Client: The target is the phosphocarrier protein HPr from Eubacterium, or possibly one domain of it: MKSFKHNIKDELGLHARPASVLATEAKKYSSKITVTANDKTVDGASMIGLMTMALKHGQEITINIEGDDEDNAYAGLQALCQESV

The starting antibody Fv, numbered sequentially along each chain, is: VH: EVQLQESGPSLVKPSQTLSLTCSVTGDSITRYYWSWIRKFPGNKLEYMGYISSSGSTTYHPSLKSRISITRDTSKNQYYLQLNSVTTEDTATYYCARYAYYYWGQGTSVTVSS VL: DIVLTQSPATLSVTPGDSVSLSCRASQSIFDDLHWYQQKSHESPRLLIKYASKLLSGIPSRFSGSGSGTDFTLSINSVETEDFGMYFCQQEALEPYTFGGGTKLEIK

Computed backbone of the complex, before any changes:
């Protein structure tokens, strides 16, 4: 299992565009990817799940990654979050 | 190679508890997400629920009052319990690992008097 | 719950025919739609993830398309090993649900 924390930098929070960017990246991997914030955990590949968390600018999230390609997913998701989330 | 195998009774009486075991080789059940899925007569599939790597469970809402998914990490097994069964619980039961490349062979369970 | 409606229920074809199987969702699920094949006495086999992503080892005659509510599984030139049941599944929102299936059978 791999895990990292990230602070949402998008001024509108995790709305449709950054949610779509995150979900699209998560879908590249066979690993299970989840996002935890506010004591809730949702599927990182689910647009509906991500948007329903209603996450705001500056809010810390935890990305959890577990699977056969978790090392690749960790590197890709960490880079993507720093660039676009 | 990851392999999953279901085991348990093929016949259960109404009102009893259905108990099934999924035995896993080639992986540790302390990693990944492990699911139970069933197929009814007439080829309808139902996603019943899962147990995560941390041991947290999520269940289909229609089953929430009757279902339990547990594990024994020392045996590398996870389990399905379904309480108060009726003939409507007659199905083939599958265990599977996310992302569903790996399934057990399925075990047929009939609920009948 | 998100309802997936598959049509037709049964599709009778001759090997070599090209076919399309439909799956319609009761609300938008974006591209969170997966296709499974299940032959008699076998476990389900994942063919396509996220509407259009063909899994490694699945023949290229299978393809998927669609987004939102309307999805299609296409088989170009059906082979004898393709007969069986086909199911769509959504993972956009729990509880995860399956369609009722399409039976692909020999004419």
């Amino acid at each position: 299992m791999k895990s990292f924390k990230h602070n949402i930098k998008d001024e509108l929070g995790l709305h449709a565009r950054p949610a779509s960017v995150l979900a699209t990246e998560a879908k590249k991997y066979s690993s299970k990817i989840t996002v935890t914030a506010n004591d809730k955990t949702v599927d990182g590949a689910s647009m509906i799940g991500l948007m329903t968390m209603a996450l705001k600018h500056g809010q810390e999230i935890t990305i959890n990654i577990e699977g056969d390609d978790e090392d690749n997913a960790y590197a890709g998701l960490q880079a993507l979050c720093q660039e676009s989330v | 190679e990851v392999q999953l195998q279901e085991s348990g009774p093929s016949l259960v009486k109404p009102s009893q508890t259905l108990s099934l075991t999924c035995s896993v080789t080639g992986d540790s059940i302390t990693r990944y997400y492990w699911s139970w899925i069933r197929k009814f007569p007439g080829n309808k599939l139902e996603y019943m629920g899962y147990i995560s790597s941390s041991g947290s469970t999520t269940y289909h809402p229609s089953l929430k009052s009757r279902i339990s998914i547990t594990r024994d990490t020392s045996k590398n097994q996870y389990y399905l319990q379904l309480n108060s069964v009726t003939t409507e619980d007659t199905a083939t039961y599958y265990c599977a690992r996310y992302a569903y490349y790996y399934w057990g062979q399925g075990t047929s369970v009939t609920v009948s008097s | 719950d998100i309802v997936l409606t598959q049509s037709p229920a049964t599709l009778s074809v001759t090997p070599g025919d090209s076919v399309s199987l439909s799956c319609r969702a009761s609300q938008s699920i974006f591209d969170d739609l997966h296709w499974y094949q299940q032959k008699s006495h076998e476990s389900p086999r994942l063919l396509i993830k996220y509407a259009s992503k063909l899994l490694s080892g699945i023949p290229s005659r299978f393809s998927g398309s669609g987004s939102g509510t309307d999805f299609t599984l296409s088989i170009n030139s059906v082979e004898t090993e393709d007969f069986g049941m086909y199911f769509c599944q959504q993972e956009a929102l729990e509880p995860y649900t399956f369609g009722g299936g399409t039976k692909l059978e020999i004419k």

Consultant: Every structure and outcome here is computed rather than measured, with each swap judged by how a model rates the predicted interface.

Client: The first candidate combines H:R31L in CDR-H1 with L:Y50N in CDR-L2. H:R31 only grazes the target's E66, while L:Y50 rests against its K27. What happens?

Consultant: The calculation strongly disfavors the pair, and the model cannot place the antibody reliably. Asparagine offers K27 less surface than a ring, and leucine removes a positive charge near an acid. Either could be responsible.

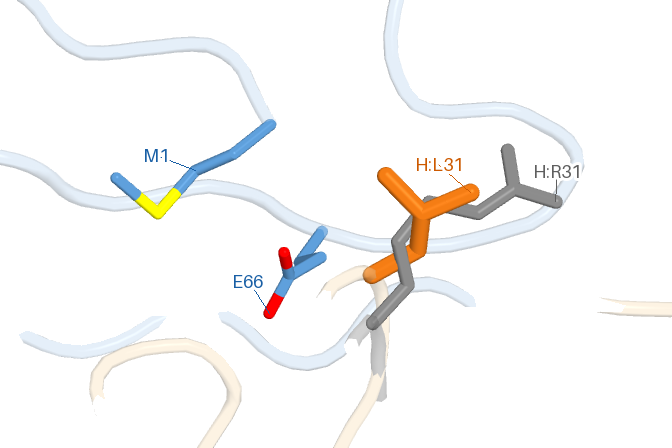
H:R31L beside target M1 and E66, with the old side chain gray, the new one orange and target residues blue. The close-ups each come from a single predicted structure, whose polar contacts are dashed; only those that persist from model to model count as bonds in the text.

Client: What about L:F30M with L:K53Y? L:F30, in CDR-L1, lies against target M47 and I48, and L:K53, in CDR-L2, brushes K27 and K28.

Consultant: This candidate scores far below the starting design, with no dependable binding geometry. Flexible methionine may cover that hydrophobic stretch of helix less well than a flat ring, though the tyrosine could also contribute.

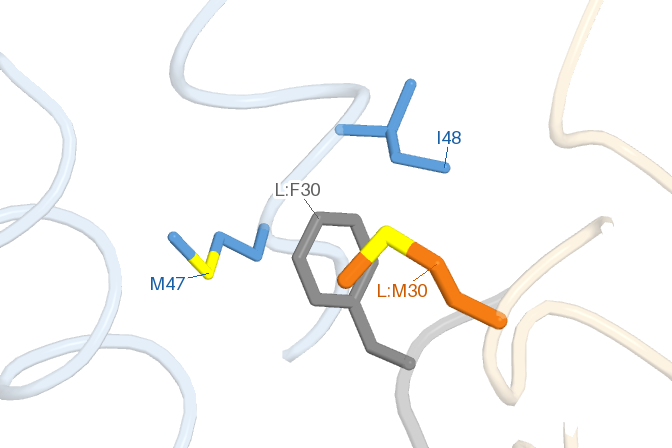
L:F30M with target M47 and I48.

Client: In CDR-H3, H:Y98 leans on target K32 and H:Y101 just reaches S30. How do H:Y98G and H:Y101D fare together?

Consultant: They are greatly inferior by the score, and the docking becomes uncertain. Glycine leaves nothing to support the lysine's long hydrocarbon stem and may loosen the loop, but two rings go at once, so neither loss is isolated.

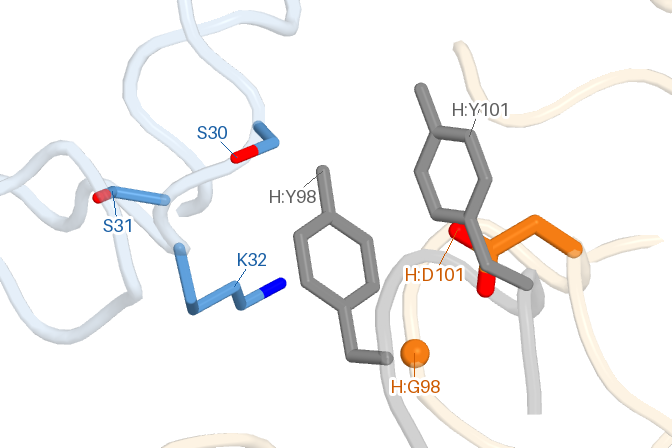
H:Y98G and H:Y101D near target S30, S31 and K32.

Client: Take H:Y32F with L:L93V. H:Y32, in CDR-H1, has a backbone hydrogen bond with target E66, sits against G67 and hydrogen-bonds to D68. L:L93, in CDR-L3, skims I48.

Consultant: The pair is heavily disfavored, and no trustworthy complex emerges. Phenylalanine keeps the bulk but has no hydroxyl to offer D68, which may be a poor trade. The shorter valine could matter too.

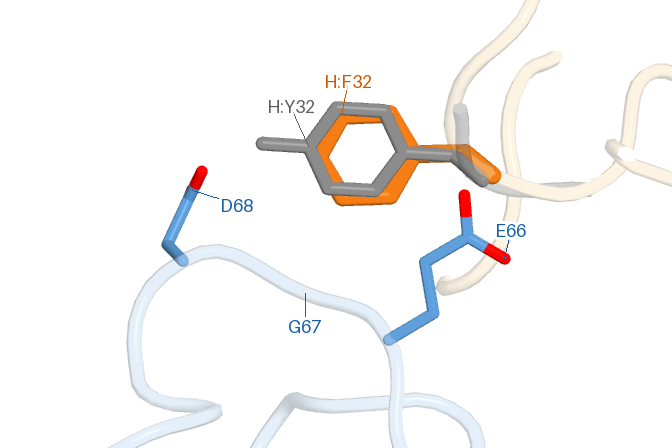
H:Y32F with target E66, G67 and D68.

Client: And H:Y32N alone, replacing the same tyrosine beside E66, G67 and D68?

Consultant: That scores above the starting design and becomes the working design. H:N32 keeps the backbone bond with E66 and gives up the G67 and D68 contacts, while H:Y98 gains contact with target S31. Perhaps a small polar residue lets the neighboring loops settle better against the target.

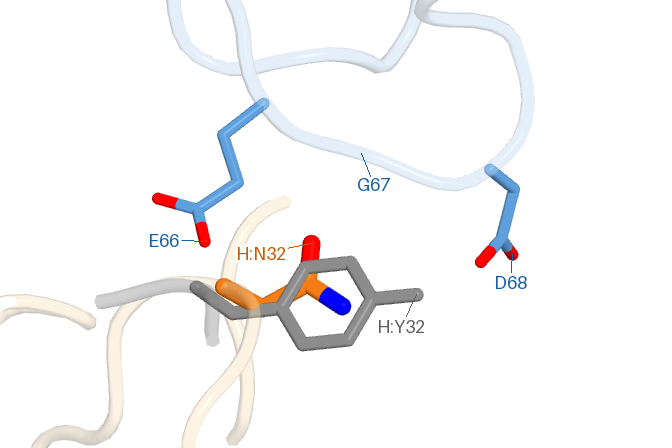
H:Y32N with target E66, G67 and D68.

Client: How does L:F30L do by itself? The phenylalanine covers target M47 and I48.

Consultant: It falls far below the working design, and the model loses any clear placement. Here the swap is isolated, so being hydrophobic is evidently not enough. Together with the methionine result, this suggests that the patch suits a broad aromatic face.

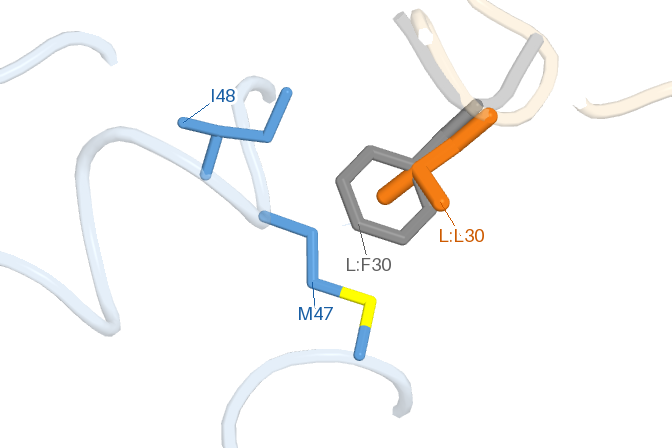
L:F30L with target M47 and I48.

Client: What does H:R31A do, given the arginine's marginal contact with target E66?

Consultant: The calculation disfavors it sharply and finds no reliable arrangement. So slight a contact doesn't explain so large a drop. The arginine may provide longer-range attraction to the acidic E66 and D68, which leucine would also have lost.

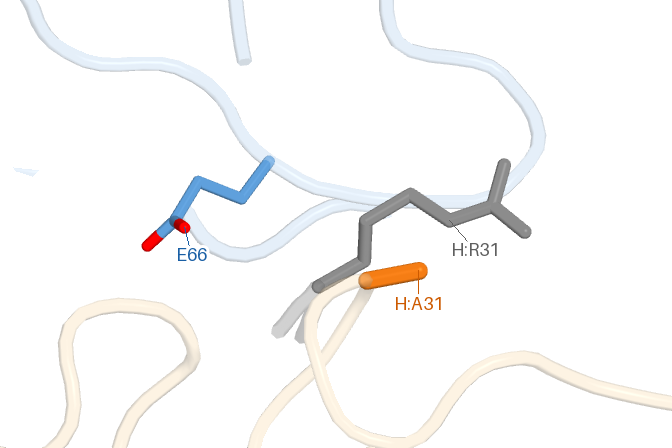
H:R31A beside target E66.

Client: Another candidate pairs L:S28P in CDR-L1 with L:Y50W. The serine is at the fringe of target I48, and the tyrosine lies along K27.

Consultant: This one is superior by the score, so both swaps join H:Y32N in the working design. L:P28 still hardly reaches I48. L:W50 keeps the K27 contact, adds a hydrogen bond to that residue's backbone and extends to A45. The indole's larger face and NH donor are a plausible explanation, although proline might help by stiffening its loop.

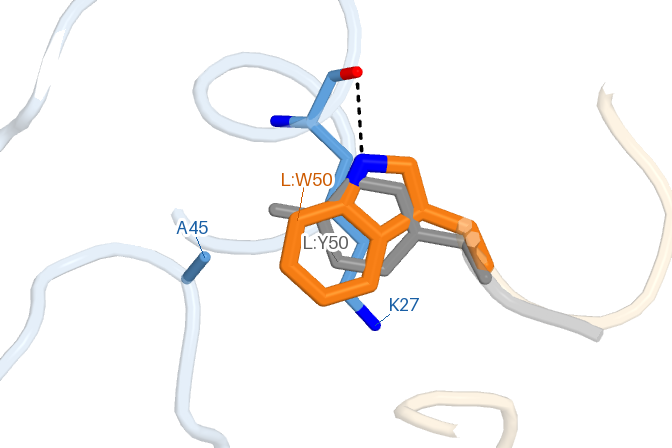
L:Y50W with target K27 and A45.

Client: In CDR-H2, H:S53 hydrogen-bonds to target E66. What comes of H:S53L?

Consultant: It scores far below the working design, with no convincing docked structure. Leucine cannot replace the hydroxyl's bond, and it probably pushes nonpolar bulk against a carboxylate that needs polar partners.

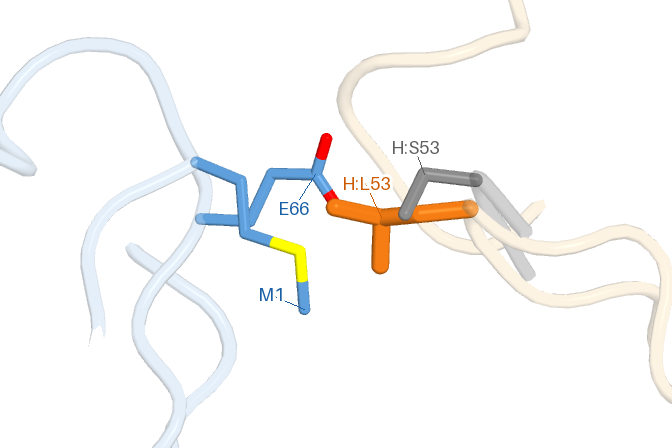
H:S53L laid onto the earlier design's pose, with target M1 and E66.

Client: And H:Y33P, in CDR-H1, where the tyrosine presses against target K32?

Consultant: The score is essentially level, and the swap is not carried forward. H:P33 touches both K32 and E66, H:Y50 reaches K32, and H:N32 gains a hydrogen bond to D68. Against that, the H:N32 backbone bond with E66 and the L:W50 bond to K27's backbone disappear, and H:D27 comes near the like-charged D68. Gains and losses seem to cancel, so a ring appears dispensable here.

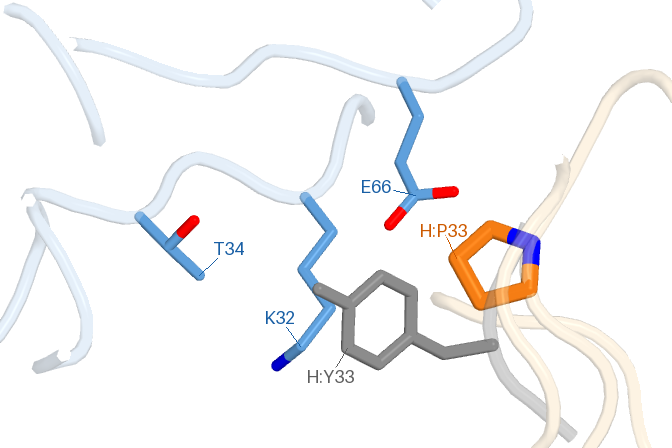
H:Y33P with target K32, T34 and E66.

Client: Suppose H:Y98F goes with L:D31E. H:Y98 now contacts target S31 and K32, and L:D31, in CDR-L1, forms a salt bridge with K27.

Consultant: Conservative as both swaps look, the candidate is much inferior by the score and its orientation is unresolved. The missing hydroxyl may matter, or the longer acid may misalign the salt bridge. The pair cannot tell us which.

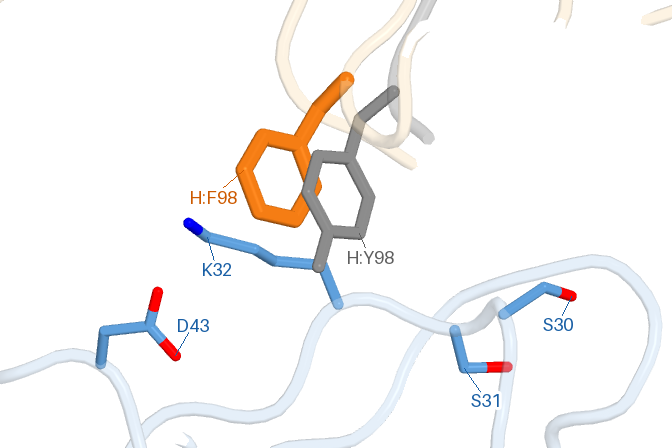
H:Y98F laid onto the earlier design's pose, with target S30, S31, K32 and D43.

Client: What about H:N32K? The asparagine's contact is its backbone bond with target E66.

Consultant: Lysine is disfavored, so asparagine stays. H:K32 keeps that bond, lies against G67 and D68, and forms a salt bridge with D68, so the contacts alone don't explain the result. Confining a long, flexible, charged side chain may cost more than the bridge returns, consistent with asparagine also outscoring the larger tyrosine.

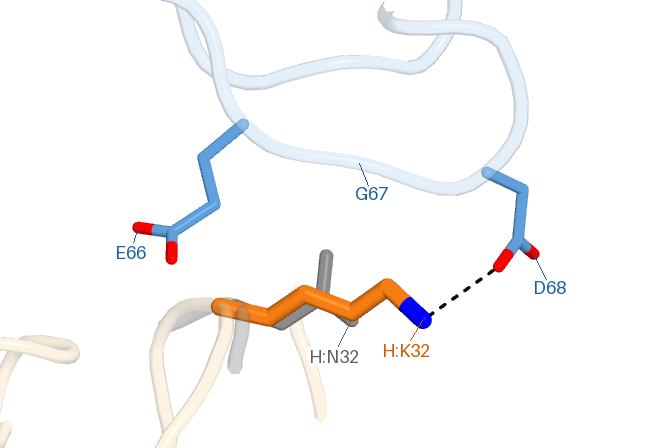
H:N32K with target E66, G67 and D68.

Client: Consider H:Y98M with L:A92D. The tyrosine meets target S31 and K32, and L:A92, in CDR-L3, has a backbone hydrogen bond with S46.

Consultant: The score drops far below the working design's, and the complex is poorly defined. Methionine lacks the flat ring, while aspartate brings a charge close to hydrophobic M47 and I48. Either might upset the fit.

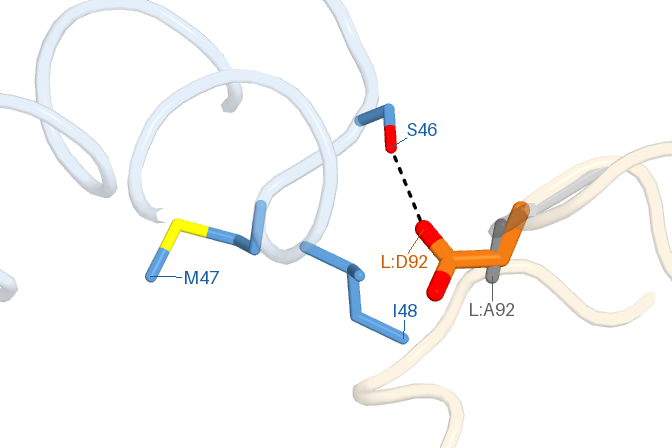
L:A92D with target S46, M47 and I48.

Client: At the same positions, facing S31, K32 and S46, how do H:Y98E and L:A92S compare?

Consultant: They too are strongly disfavored, with no settled binding mode. Glutamate could in principle pair with K32, but it sacrifices the ring and puts another acid near target E66. Serine is a modest change, though its own effect remains unknown.

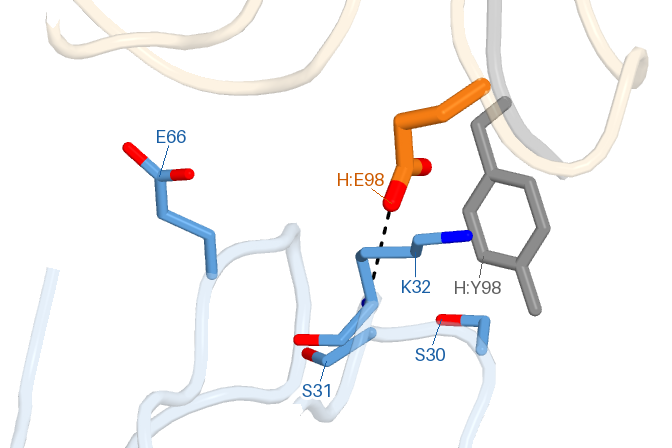
H:Y98E with target S30, S31, K32 and E66.

Client: In CDR-H1, H:T30 lightly touches target E66 and H:Y33 rests on K32. What of H:T30I plus H:Y33F?

Consultant: That candidate is inferior by the score. H:F33 still rests on K32, but H:I30 has no consistent contact with the target. Both swaps remove a hydroxyl near a charged surface. Since proline was tolerated at H:33, I suspect the isoleucine, without being able to separate them.

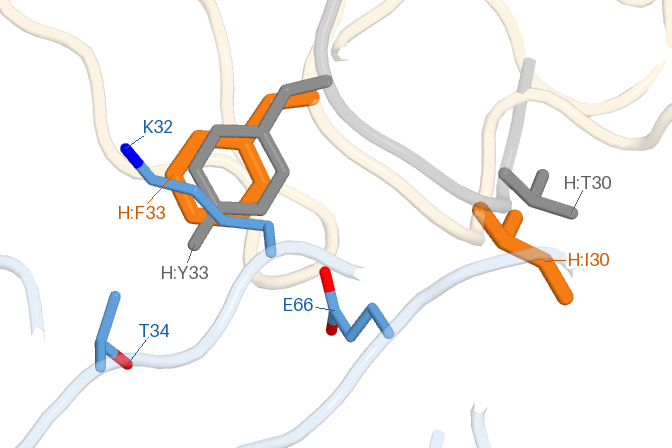
H:Y33F and H:T30I with target K32, T34 and E66.

Client: What if H:Y33R is combined with H:A99P in CDR-H3? The tyrosine lies on target K32, and the alanine only just meets S30.

Consultant: The calculation favors this pair, and both enter the working design. H:R33 stays against K32, despite their like charges, and forms a salt bridge with E66. H:P99 sits snugly against S30. H:N32 trades its backbone bond with E66 for contact with G67 and a hydrogen bond to D68, while H:D27 comes near D68. The new bridge and a firmer CDR-H3 may outweigh the repulsions, but the credit belongs to the pair.

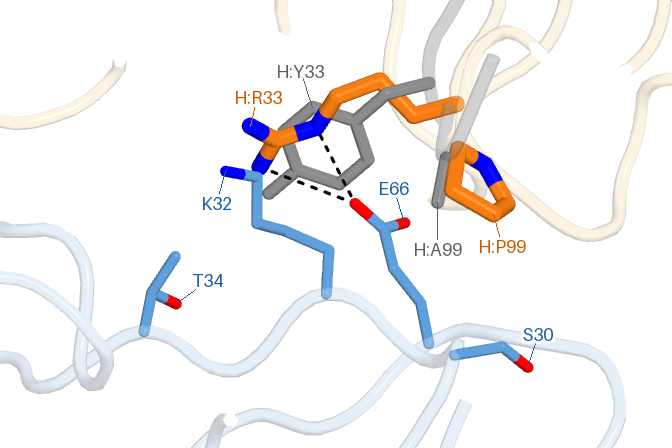
H:Y33R and H:A99P with target S30, K32, T34 and E66.

Client: How about H:Y98W with L:Y96T? H:Y98 currently contacts target K32, and L:Y96, in CDR-L3, hydrogen-bonds to D43.

Consultant: It scores far below the working design. H:W98 touches S31 as well as K32, but L:T96 keeps no steady hold on the target. L:D32 also loses a salt bridge with K27 and ends up near the like-charged D43. Threonine is probably too short to reach D43, though tryptophan's bulk could also shift the light chain's contacts.

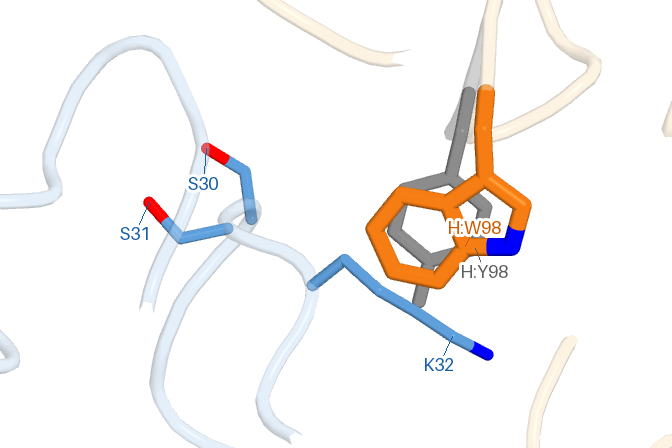
H:Y98W with target S30, S31 and K32.

Client: And H:S53R? The serine now has both a side-chain and a backbone hydrogen bond with target E66.

Consultant: Arginine is heavily disfavored, and the model cannot dock the variant with confidence. Its charge would seem to suit E66, but leucine also fared badly here, so the likelier requirement is a small side chain that can hydrogen-bond at close range.

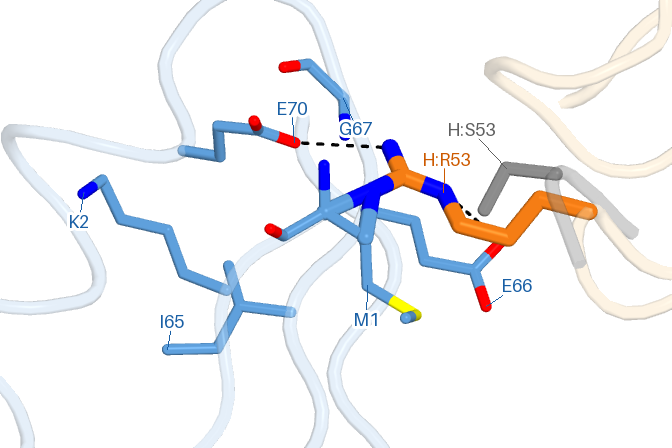
H:S53R with target M1, K2, E66, G67 and E70.

Client: Which design comes out best overall?

Consultant: The one carrying H:Y32N, H:Y33R, H:A99P, L:S28P and L:Y50W. It scores far above the start and its interface is confidently predicted, though whether it really binds is unknown. Its sequence is: VH: EVQLQESGPSLVKPSQTLSLTCSVTGDSITRNRWSWIRKFPGNKLEYMGYISSSGSTTYHPSLKSRISITRDTSKNQYYLQLNSVTTEDTATYYCARYPYYYWGQGTSVTVSS VL: DIVLTQSPATLSVTPGDSVSLSCRASQPIFDDLHWYQQKSHESPRLLIKWASKLLSGIPSRFSGSGSGTDFTLSINSVETEDFGMYFCQQEALEPYTFGGGTKLEIK

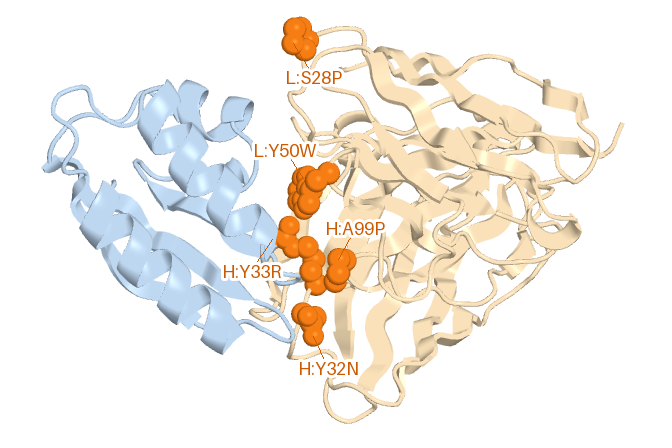
The whole final complex, with the target pale blue, the binder pale orange and side chains that differ from the start as orange spheres.

Client: So what does this target want from a binder?

Consultant: Around the target's acidic E66 and D68, the predictions favor well-placed donors and positive charges: a small serine at H:53, a compact asparagine at H:32, and arginines at H:31 and H:97, the latter forming a salt bridge with D68. They also favor arginine at H:33, bridging to E66, in combination with proline at H:99 against S30. Tyrosine at H:98, against K32, is best kept, although every replacement came with a second swap.

On the light chain, the predictions favor aromatic faces against the target's helices: phenylalanine at L:30 over M47 and I48, and tryptophan at L:50 along K27 and A45, introduced together with proline at L:28. The modelled interface also uses aspartates at L:31 and L:32 to pair with K27, alanine at L:92 for a backbone bond with S46, leucine at L:93 against I48, and tyrosine at L:96 to reach D43.

The predictions argue against bulk at H:53, an aliphatic residue at L:30 and removing the arginine at H:31, however slight its contact looks. Nor do they reward every added salt bridge, as lysine at H:32 shows: a side chain apparently has to fit the space as well as match the charge.